# Sequence changes in a minibinder against the ribonuclease VapC

A single tryptophan, held in a loop, marks the edge of the site examined here. Around it lies a mixed surface of leucine and valine side chains, several acids and a few arginines. The target is the ribonuclease VapC from Pseudomonadota, the toxin of a toxin-antitoxin pair. The binder is a 77-residue, three-helix minibinder.

Target sequence: MSAYIDTSALAKCYIREPRSLDVLDWVDAQDEVATSPLTLVEFRCVLARRRRAQQIDLQLERVALAEFDRDVQATAWRIQQDASSLFVEARQLIDLIPELPLRALDALHLAYARHYGAVSFATADKHQADAARALGIPVFTFY

Starting binder sequence: RRRESIRDALQDRFDRAAAAIQTRPNDDDSRAIVRYIRHWYPPDEDDSSSSDDDDDDDDEAQLRRALRRFERFRNRN

In silico complex, binder last:
């Protein structure tokens, strides 16, 4: 069984931000950390956004991406498999917590975590943390 | 196991940066990994040592700081 990390927390492993060392400590304490194929796309977007906002330069963007790709190739992250039901499961999660403003990609991260039985959920996004708690998943926060 | 894969990745980054500094190669990959480690372990906030002639003079000090933080990270309870 694996802990789950979403893109917001995973990004702190590759770009130094507040709480980055806490995320690395958390990752090191886990037997296995999983994420979804969504993270492959979202992390690329995170790096591009940081560069456009001038928070990182082009070389740092390139190195951080290369190190993430290196870690994926080395299976340092378990990339969860797609299942045909995941989009429907994500939609159903919105029905289960209708009072929270759960966005589509947020719901998909929770669906992956829930579908594969994640023992905990790590996030640096307050709304994601609220949603995971509402679903009864133990949450570690890094905001 | 898989748990050591993230720890192994962090160690590999430090090892590549340490090798680059000791040999001081000019290739782009070596310079990039050293700069990446510096990004992770910048000088102290109150250290206003923006010396004008400072190229890579404190790379070894930055790596020692980074190594101490990494070793503390590896030794956490």
């Amino acid at each position: 069984m694996s802990a789950y990390i979403d893109t917001s927390a995973l990004a702190k492993c590759y770009i130094r931000e507040p709480r980055s060392l806490d995320v690395l400590d958390w990752v090191d304490a886990q037997d296995e950390v999983a994420t979804s194929p969504l993270t492959l796309v979202e992390f690329r977007c995170v790096l591009a956004r940081r560069r456009r906002a001038q928070q990182i330069d082009l070389q740092l963007e390139r190195v951080a991406l290369a190190e993430f790709d290196r870690d994926v190739q080395a299976t340092a992250w378990r990339i969860q498999q797609d299942a045909s039901s995941l989009f429907v499961e994500a939609r159903q999660l919105i029905d289960l917590i209708p009072e929270l403003p759960l966005r589509a990609l947020d719901a998909l991260h929770l669906a992956y975590a829930r579908h594969y039985g994640a023992v905990s959920f790590a996030t640096a996004d307050k709304h994601q943390a609220d949603a995971a708690r509402a679903l009864g998943i133990p949450v570690f926060t890094f905001y | 196991r898989r748990r050591e894969s993230i720890r192994d990745a962090l160690q590999d980054r430090f090892d590549r940066a340490a090798a680059a500094i000791q040999t001081r190669p000019n290739d782009d990959d070596s310079r990039a990994i050293v700069r990446y480690i510096r990004h992770w372990y910048p000088p102290d906030e109150d250290d206003s040592s923006s010396s004008d002639d400072d190229d890579d003079d404190d790379d070894e000090a930055q790596l020692r700081r980074a190594l101490r933080r990494f070793e503390r990270f590896r030794n956490r309870n």

The tryptophan is target Trp77, which binder Ile6 touches in the starting design, along with target Val27. Binder Trp40 sits among target Cys13, Tyr14, Ile15, Arg16, Ser20 and Leu24, and binder Tyr36 lies over Leu60, Val63, Ala64 and Glu67. Binder arginines face target acids around these nonpolar contacts. No binding was measured: structures and effects alike are computed by a predictive model. Each variant is compared with the parent, the best design so far.

## 1. L10F

Regarding the target, the L10F variant is predicted to be a better binder than the parent, here the starting design. Residue 10 is in binder helix 1, where both Leu10 and Phe10 rest against target Leu24. The larger aromatic side chain probably offers that leucine more nonpolar surface. Nearby, binder Ile6 also reaches target Asp71. L10F is carried forward.

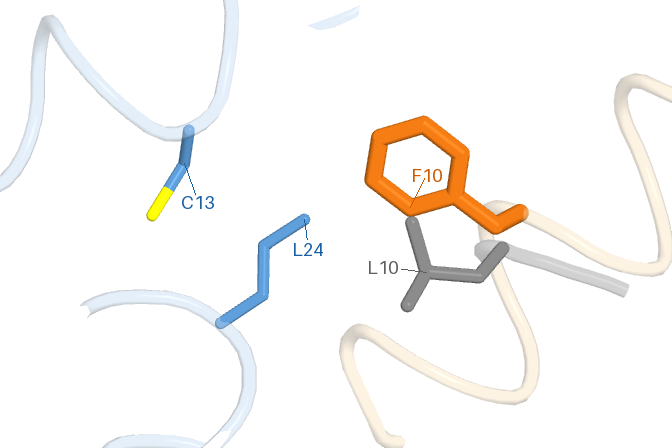
Close-up of L10F, with the old side chain in gray, the new one in orange and target residues Cys13 and Leu24 in blue. In every panel, a dashed line is a polar contact in that particular model; the text goes by what most predictions agree on, which may be fewer bonds.

## 2. R3H and A9N

If R3H and A9N were made together, binding of this binder to the target would probably be severely compromised. In the parent, the side chain of Arg3, in the loop before helix 1, hydrogen-bonds to the backbone of target Asp31, while Ala9, in helix 1, only grazes target Asp71. Neither replacement is placed reliably by the model. Losing the Arg3 contact may contribute, but the two mutations cannot be separated. The parent stays.

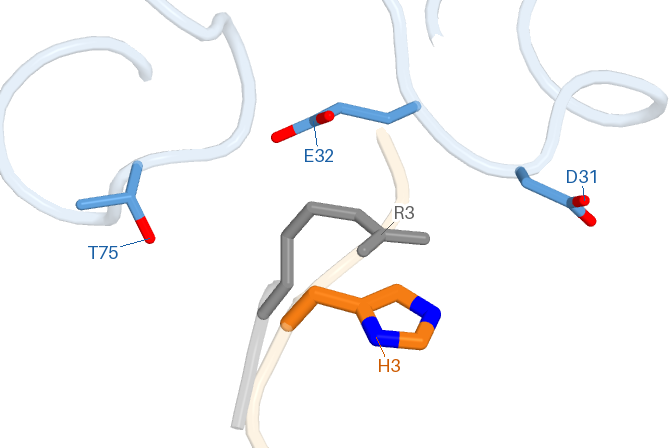
Close-up of R3H, with target residues Asp31, Glu32 and Thr75.

## 3. I6K and F10D

Predicted binding strength for the I6K and F10D variant seems far lower than for the parent. Both positions are in helix 1. Ile6 lies against target Val27, Asp71, Ala76 and Trp77, and Phe10 against target Leu24. The positions of Lys6 and Asp10 are uncertain in the model. A likely reason for the loss is that two charged side chains replace nonpolar ones beside largely nonpolar neighbors, although the share of each is unknown. The parent is retained.

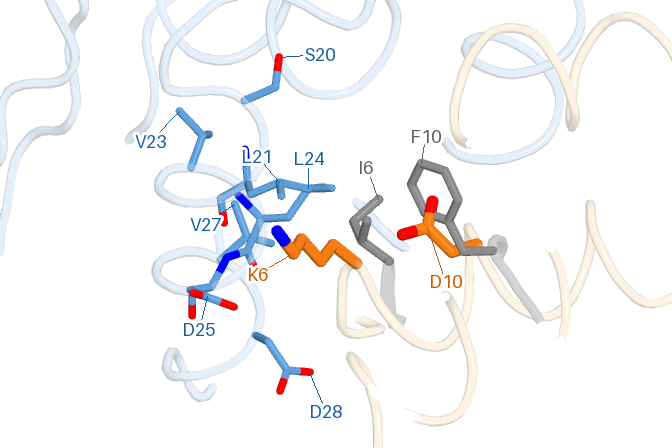
Close-up of I6K and F10D laid onto the parent's pose, with target residues Ser20, Leu21, Val23, Leu24, Asp25, Val27 and Asp28.

## 4. R7K

With R7K, the binder is expected to hold the target more firmly. Arg7, in helix 1, forms a salt bridge with target Asp28. Lys7 still touches Asp28 but pairs its charge with target Asp25 instead. Neighboring Ile6 gains target Leu24 and gives up Asp71, Ala76 and Trp77. A positive charge suits this acidic edge in either form, and the contacts alone do not show why lysine is preferred. R7K joins L10F in the new parent.

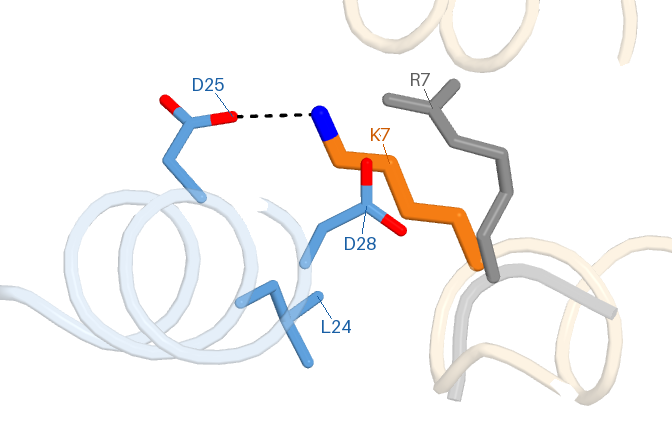
Close-up of R7K, with target residues Leu24, Asp25 and Asp28.

## 5. W40M

According to the structural model, W40M greatly decreases binding to the target. Trp40, in helix 2, touches target Cys13, Tyr14, Arg16, Ser20 and Leu24. Met40 keeps Tyr14 and Arg16 and adds Ile15, but loses the other three. The hydrogen bond from the residue's own backbone to Arg16 survives, so the side chain is the more likely source of the loss: methionine is smaller and has no aromatic ring. The parent is unchanged.

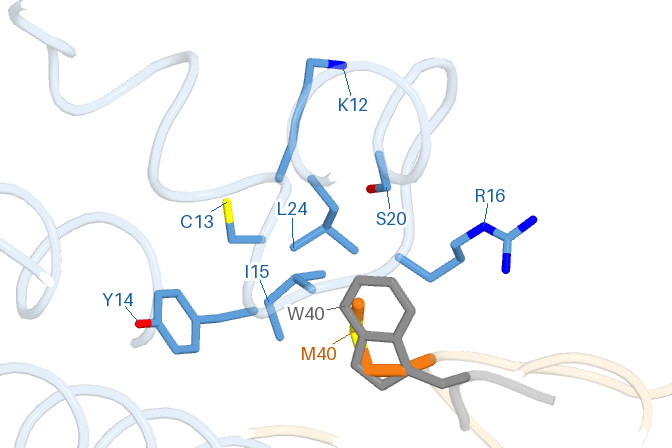
Close-up of W40M, with target residues Lys12, Cys13, Tyr14, Ile15, Arg16, Ser20 and Leu24.

## 6. D28F

What D28F produces, where the target is concerned, is predicted to be much weaker binding. Binder Asp28, in helix 2, just brushes target Gln59 and Arg62, whereas Phe28 presses against both. More contact therefore does not bring a better prediction here. One possible reason is that the mutation removes a negative charge close to the basic Arg62. The parent keeps its aspartate.

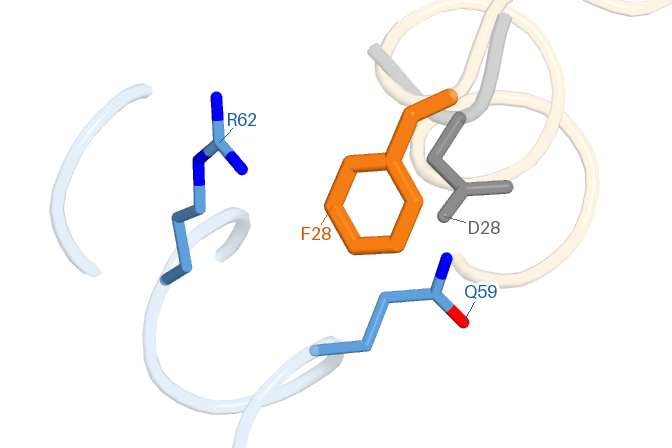
Close-up of D28F, with target residues Gln59 and Arg62.

## 7. R2H and R76K

Regarding the target, the variant with R2H and R76K is predicted to be a worse binder than the parent. Arg2, in the N-terminal loop, makes only marginal contact with target Glu32, and His2 makes none that lasts. Arg76, in helix 3, forms a salt bridge with target Asp25 that Lys76 does not reproduce. The missing charge pair may matter, but the mutations were made together and the loss cannot be assigned. Neither is kept.

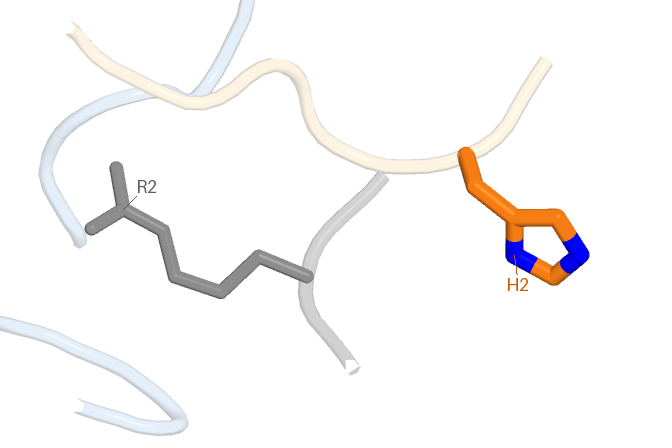
Close-up of R2H, with the old binder laid onto the new pose and no target residue close enough to be drawn.

## 8. R2Q and A32R

If R2Q and A32R were made together, binding of this binder to the target would probably be compromised. Gln2 loses the slight contact of Arg2 with target Glu32. In helix 2, Ala32 is just within reach of target Val63, while Arg32 touches Gln59, Arg62 and Val63 and hydrogen-bonds to Gln59. Binder Arg35 loses its own hydrogen bond to Gln59. The new arginine also puts positive charge near Arg62, a possible cost, though the pair leaves this unresolved. The parent stands.

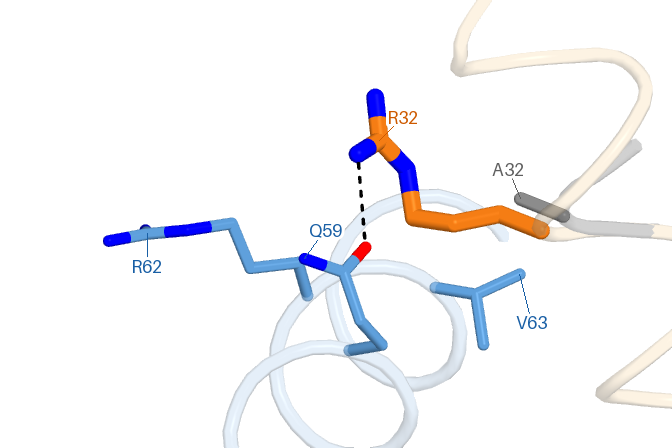
Close-up of A32R, with target residues Gln59, Arg62 and Val63.

## 9. I6Q

Predicted binding strength for the I6Q variant seems far lower than for the parent. Gln6 still lies against target Leu24 and Val27, as Ile6 does, and its backbone gains a hydrogen bond to target Asp28. The contact count therefore hides the problem. The probable reason is polarity: glutamine places an amide where isoleucine offers a purely nonpolar side chain to a leucine and a valine. Ile6 remains in the parent.

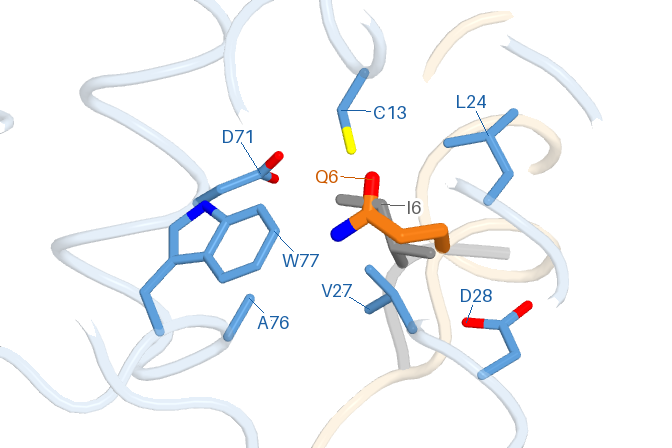
Close-up of I6Q, with target residues Cys13, Leu24, Val27, Asp28, Asp71, Ala76 and Trp77.

## 10. R13N and Y36F

With R13N and Y36F together, the binder is expected to hold the target far less firmly. Arg13, in helix 1, forms salt bridges with target Glu67 and Asp71. Tyr36, in helix 2, covers Leu60, Val63, Ala64 and Glu67, and its side chain hydrogen-bonds to the backbone of Tyr14. The model does not settle either new side chain. Asparagine has no charge to pair with the acids, and phenylalanine has no polar group for the hydrogen bond; either loss, or both, could be responsible. The parent is kept.

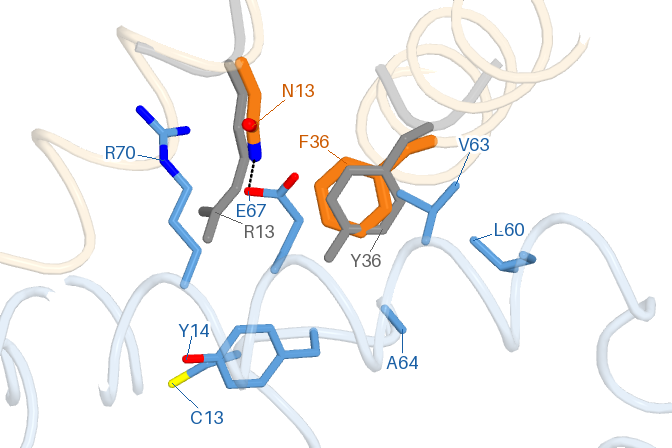
Close-up of Y36F and R13N, with target residues Cys13, Tyr14, Leu60, Val63, Ala64, Glu67 and Arg70.

## 11. S5V and H39Q

According to the structural model, S5V and H39Q together decrease binding to the target. In the loop before helix 1, Val5 gains contact with target Ala76 and a backbone hydrogen bond to Asp28, which Ser5 only skims. In helix 2, His39 touches Ile15, Arg16 and Leu60, and its side chain hydrogen-bonds to the backbone of Arg16; Gln39 keeps only the contact with Arg16. Those losses at position 39 may outweigh the gains at position 5, but no single-mutation variant confirms it. The parent holds.

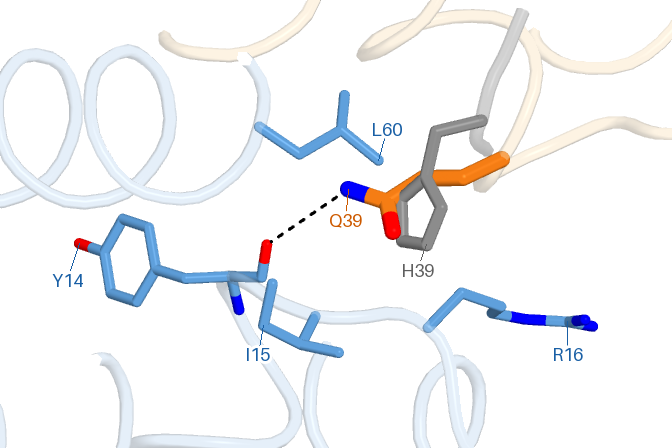
Close-up of H39Q, with target residues Tyr14, Ile15, Arg16 and Leu60.

## 12. E4L and A9L

What E4L and A9L produce together, where the target is concerned, is predicted to be tighter binding. Glu4, in the N-terminal loop, rests on target Ala74, a contact that Leu4 does not maintain. In helix 1, Leu9 settles against target Asp71, which Ala9 hardly meets. Ile6 also gains target Cys13 and Asp28. The larger side chain at position 9 may help by adding contact, but the benefit belongs to the pair as tested. Both mutations enter the new parent.

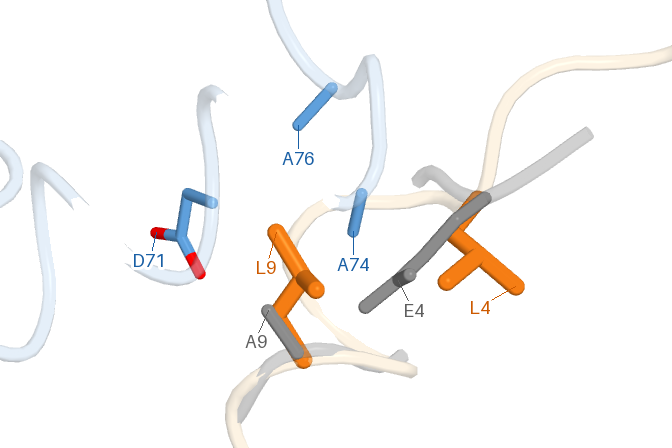
Close-up of A9L and E4L, with target residues Asp71, Ala74 and Ala76.

## 13. D59V

Regarding the target, the D59V variant is predicted to be a far worse binder than the parent. Binder residue 59, in helix 3, has no lasting contact with the target as either aspartate or valine. Elsewhere, Ile6 loses Cys13, Lys7 loses its salt bridge with Asp25, and Ala32 loses Val63. The effect is presumably indirect, perhaps through the binder's own structure, but the contacts do not show how. The parent keeps Asp59.

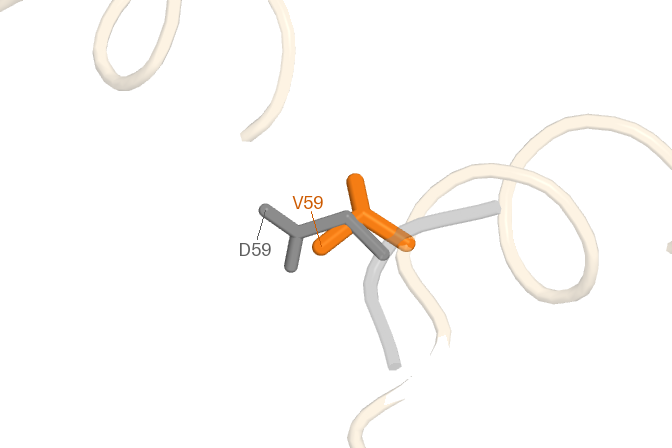
Close-up of D59V, with no target residue close enough to be drawn.

## 14. E60A

If E60A were made, binding of this binder to the target would probably be compromised. Glu60 neighbors Asp59 in helix 3 and likewise stays clear of the target, as does Ala60. No interface contact accounts for the loss. The mutation removes a negative charge, but whether that is the cause remains open. Glu60 is retained.

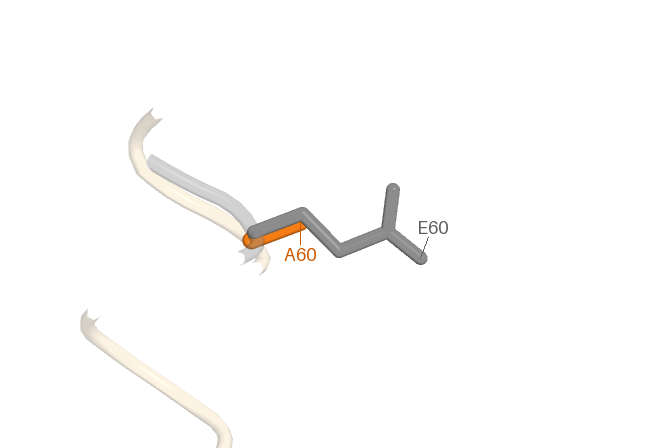
Close-up of E60A, with no target residue close enough to be drawn.

## 15. Y36W

Predicted binding strength for the Y36W variant seems about level with that of the parent. The side chain of Trp36, like that of Tyr36, hydrogen-bonds to the backbone of target Tyr14. It keeps Val63 but leaves Tyr14's side chain, Leu60, Ala64 and Glu67, while binder Arg35 picks up Leu60. An aromatic side chain that can also hydrogen-bond probably satisfies this position in either form. With no predicted gain, the parent keeps tyrosine.

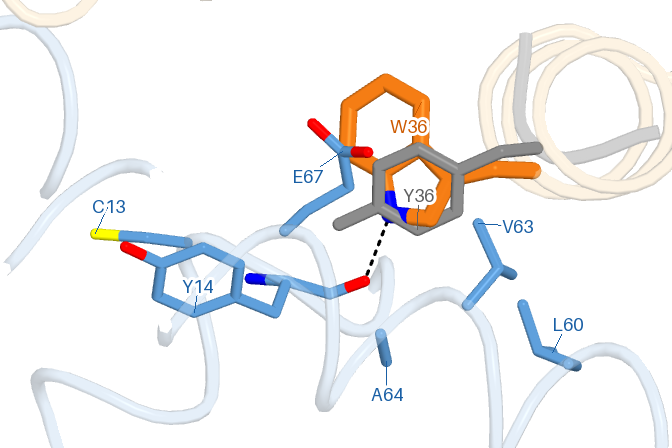
Close-up of Y36W, with target residues Cys13, Tyr14, Leu60, Val63, Ala64 and Glu67.

## 16. Y36A

With Y36A, the binder is expected to hold the target far less firmly. The model gives no dependable placement for Ala36, so its contacts cannot be compared in detail with those of Tyr36. The chemistry still suggests a reason: alanine has neither the aromatic bulk to cover Leu60 and Val63 nor a polar group to reach the backbone of Tyr14. The parent is unaltered.

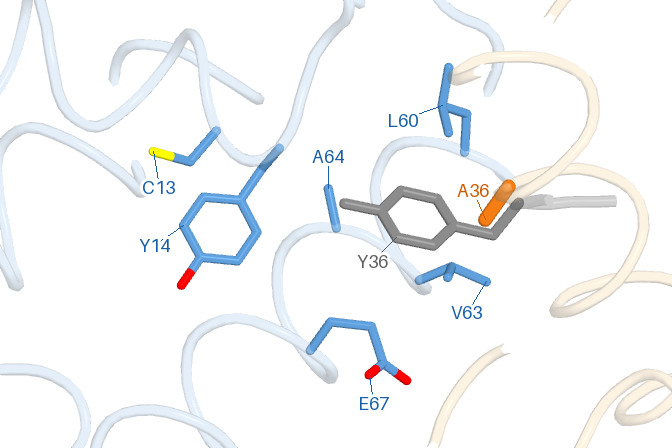
Close-up of Y36A, with target residues Cys13, Tyr14, Leu60, Val63, Ala64 and Glu67.

## 17. W40Q

According to the structural model, W40Q greatly decreases binding to the target. The side chain of Gln40 hydrogen-bonds to the backbones of target Cys13, Ile15 and Arg16, and the residue's own backbone bond to Arg16 persists. Of the nonpolar-type contacts, however, only that with Tyr14 remains. The added hydrogen bonds probably do not repay the loss of a large aromatic surface. Trp40 stays.

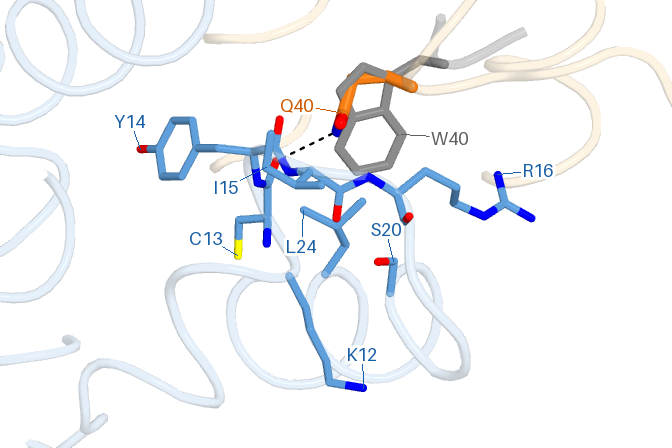
Close-up of W40Q, with target residues Lys12, Cys13, Tyr14, Ile15, Arg16, Ser20 and Leu24.

## The best design

The best design overall is the parent formed at variant 12, which carries E4L, R7K, A9L and L10F. It is predicted to bind far better than the starting design, and its modelled interface is confident.

Final binder sequence: RRRLSIKDLFQDRFDRAAAAIQTRPNDDDSRAIVRYIRHWYPPDEDDSSSSDDDDDDDDEAQLRRALRRFERFRNRN

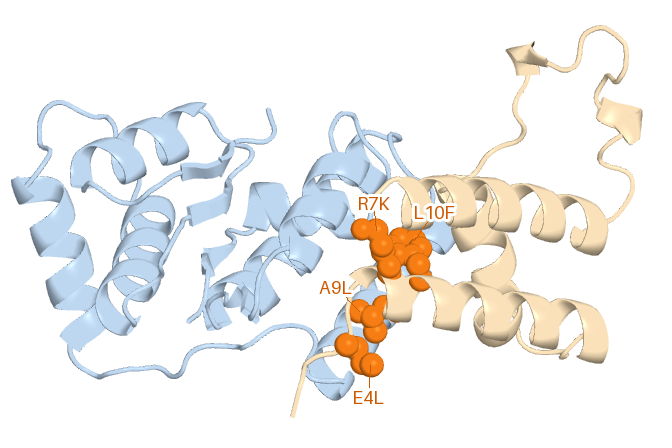
The whole final complex, with the target in pale blue, the binder in pale orange and the side chains that differ from the start as orange spheres.

## What this target wants from a binder

The predictions favor a nonpolar center with charges matched around it. Position 40 calls for tryptophan against target Cys13, Tyr14, Arg16, Ser20 and Leu24; neither methionine nor glutamine replaces it. Position 36 calls for a large aromatic side chain that can hydrogen-bond to the backbone of Tyr14. Tyrosine and tryptophan serve about equally and alanine fails, while phenylalanine was tried only alongside R13N. Position 6 should stay nonpolar beside Leu24 and Val27, and position 10 favors phenylalanine over leucine.

Around that center, lysine is preferred at position 7, near target Asp25 and Asp28. Arginine at 13 and 76 pairs with target acids, and histidine at 39 meets Arg16, but the evidence for these three comes from paired mutations. So does the evidence for leucine at position 9.

The predictions advise against polar or charged replacements in the nonpolar center, and against judging a mutation by its contacts alone: D28F and W40Q both gain interactions and still fare much worse. Extra positive charge near target Arg62 is also a doubtful choice. Finally, binder Asp59 and Glu60 are best left in place, even though they do not touch the target and the reason is unclear.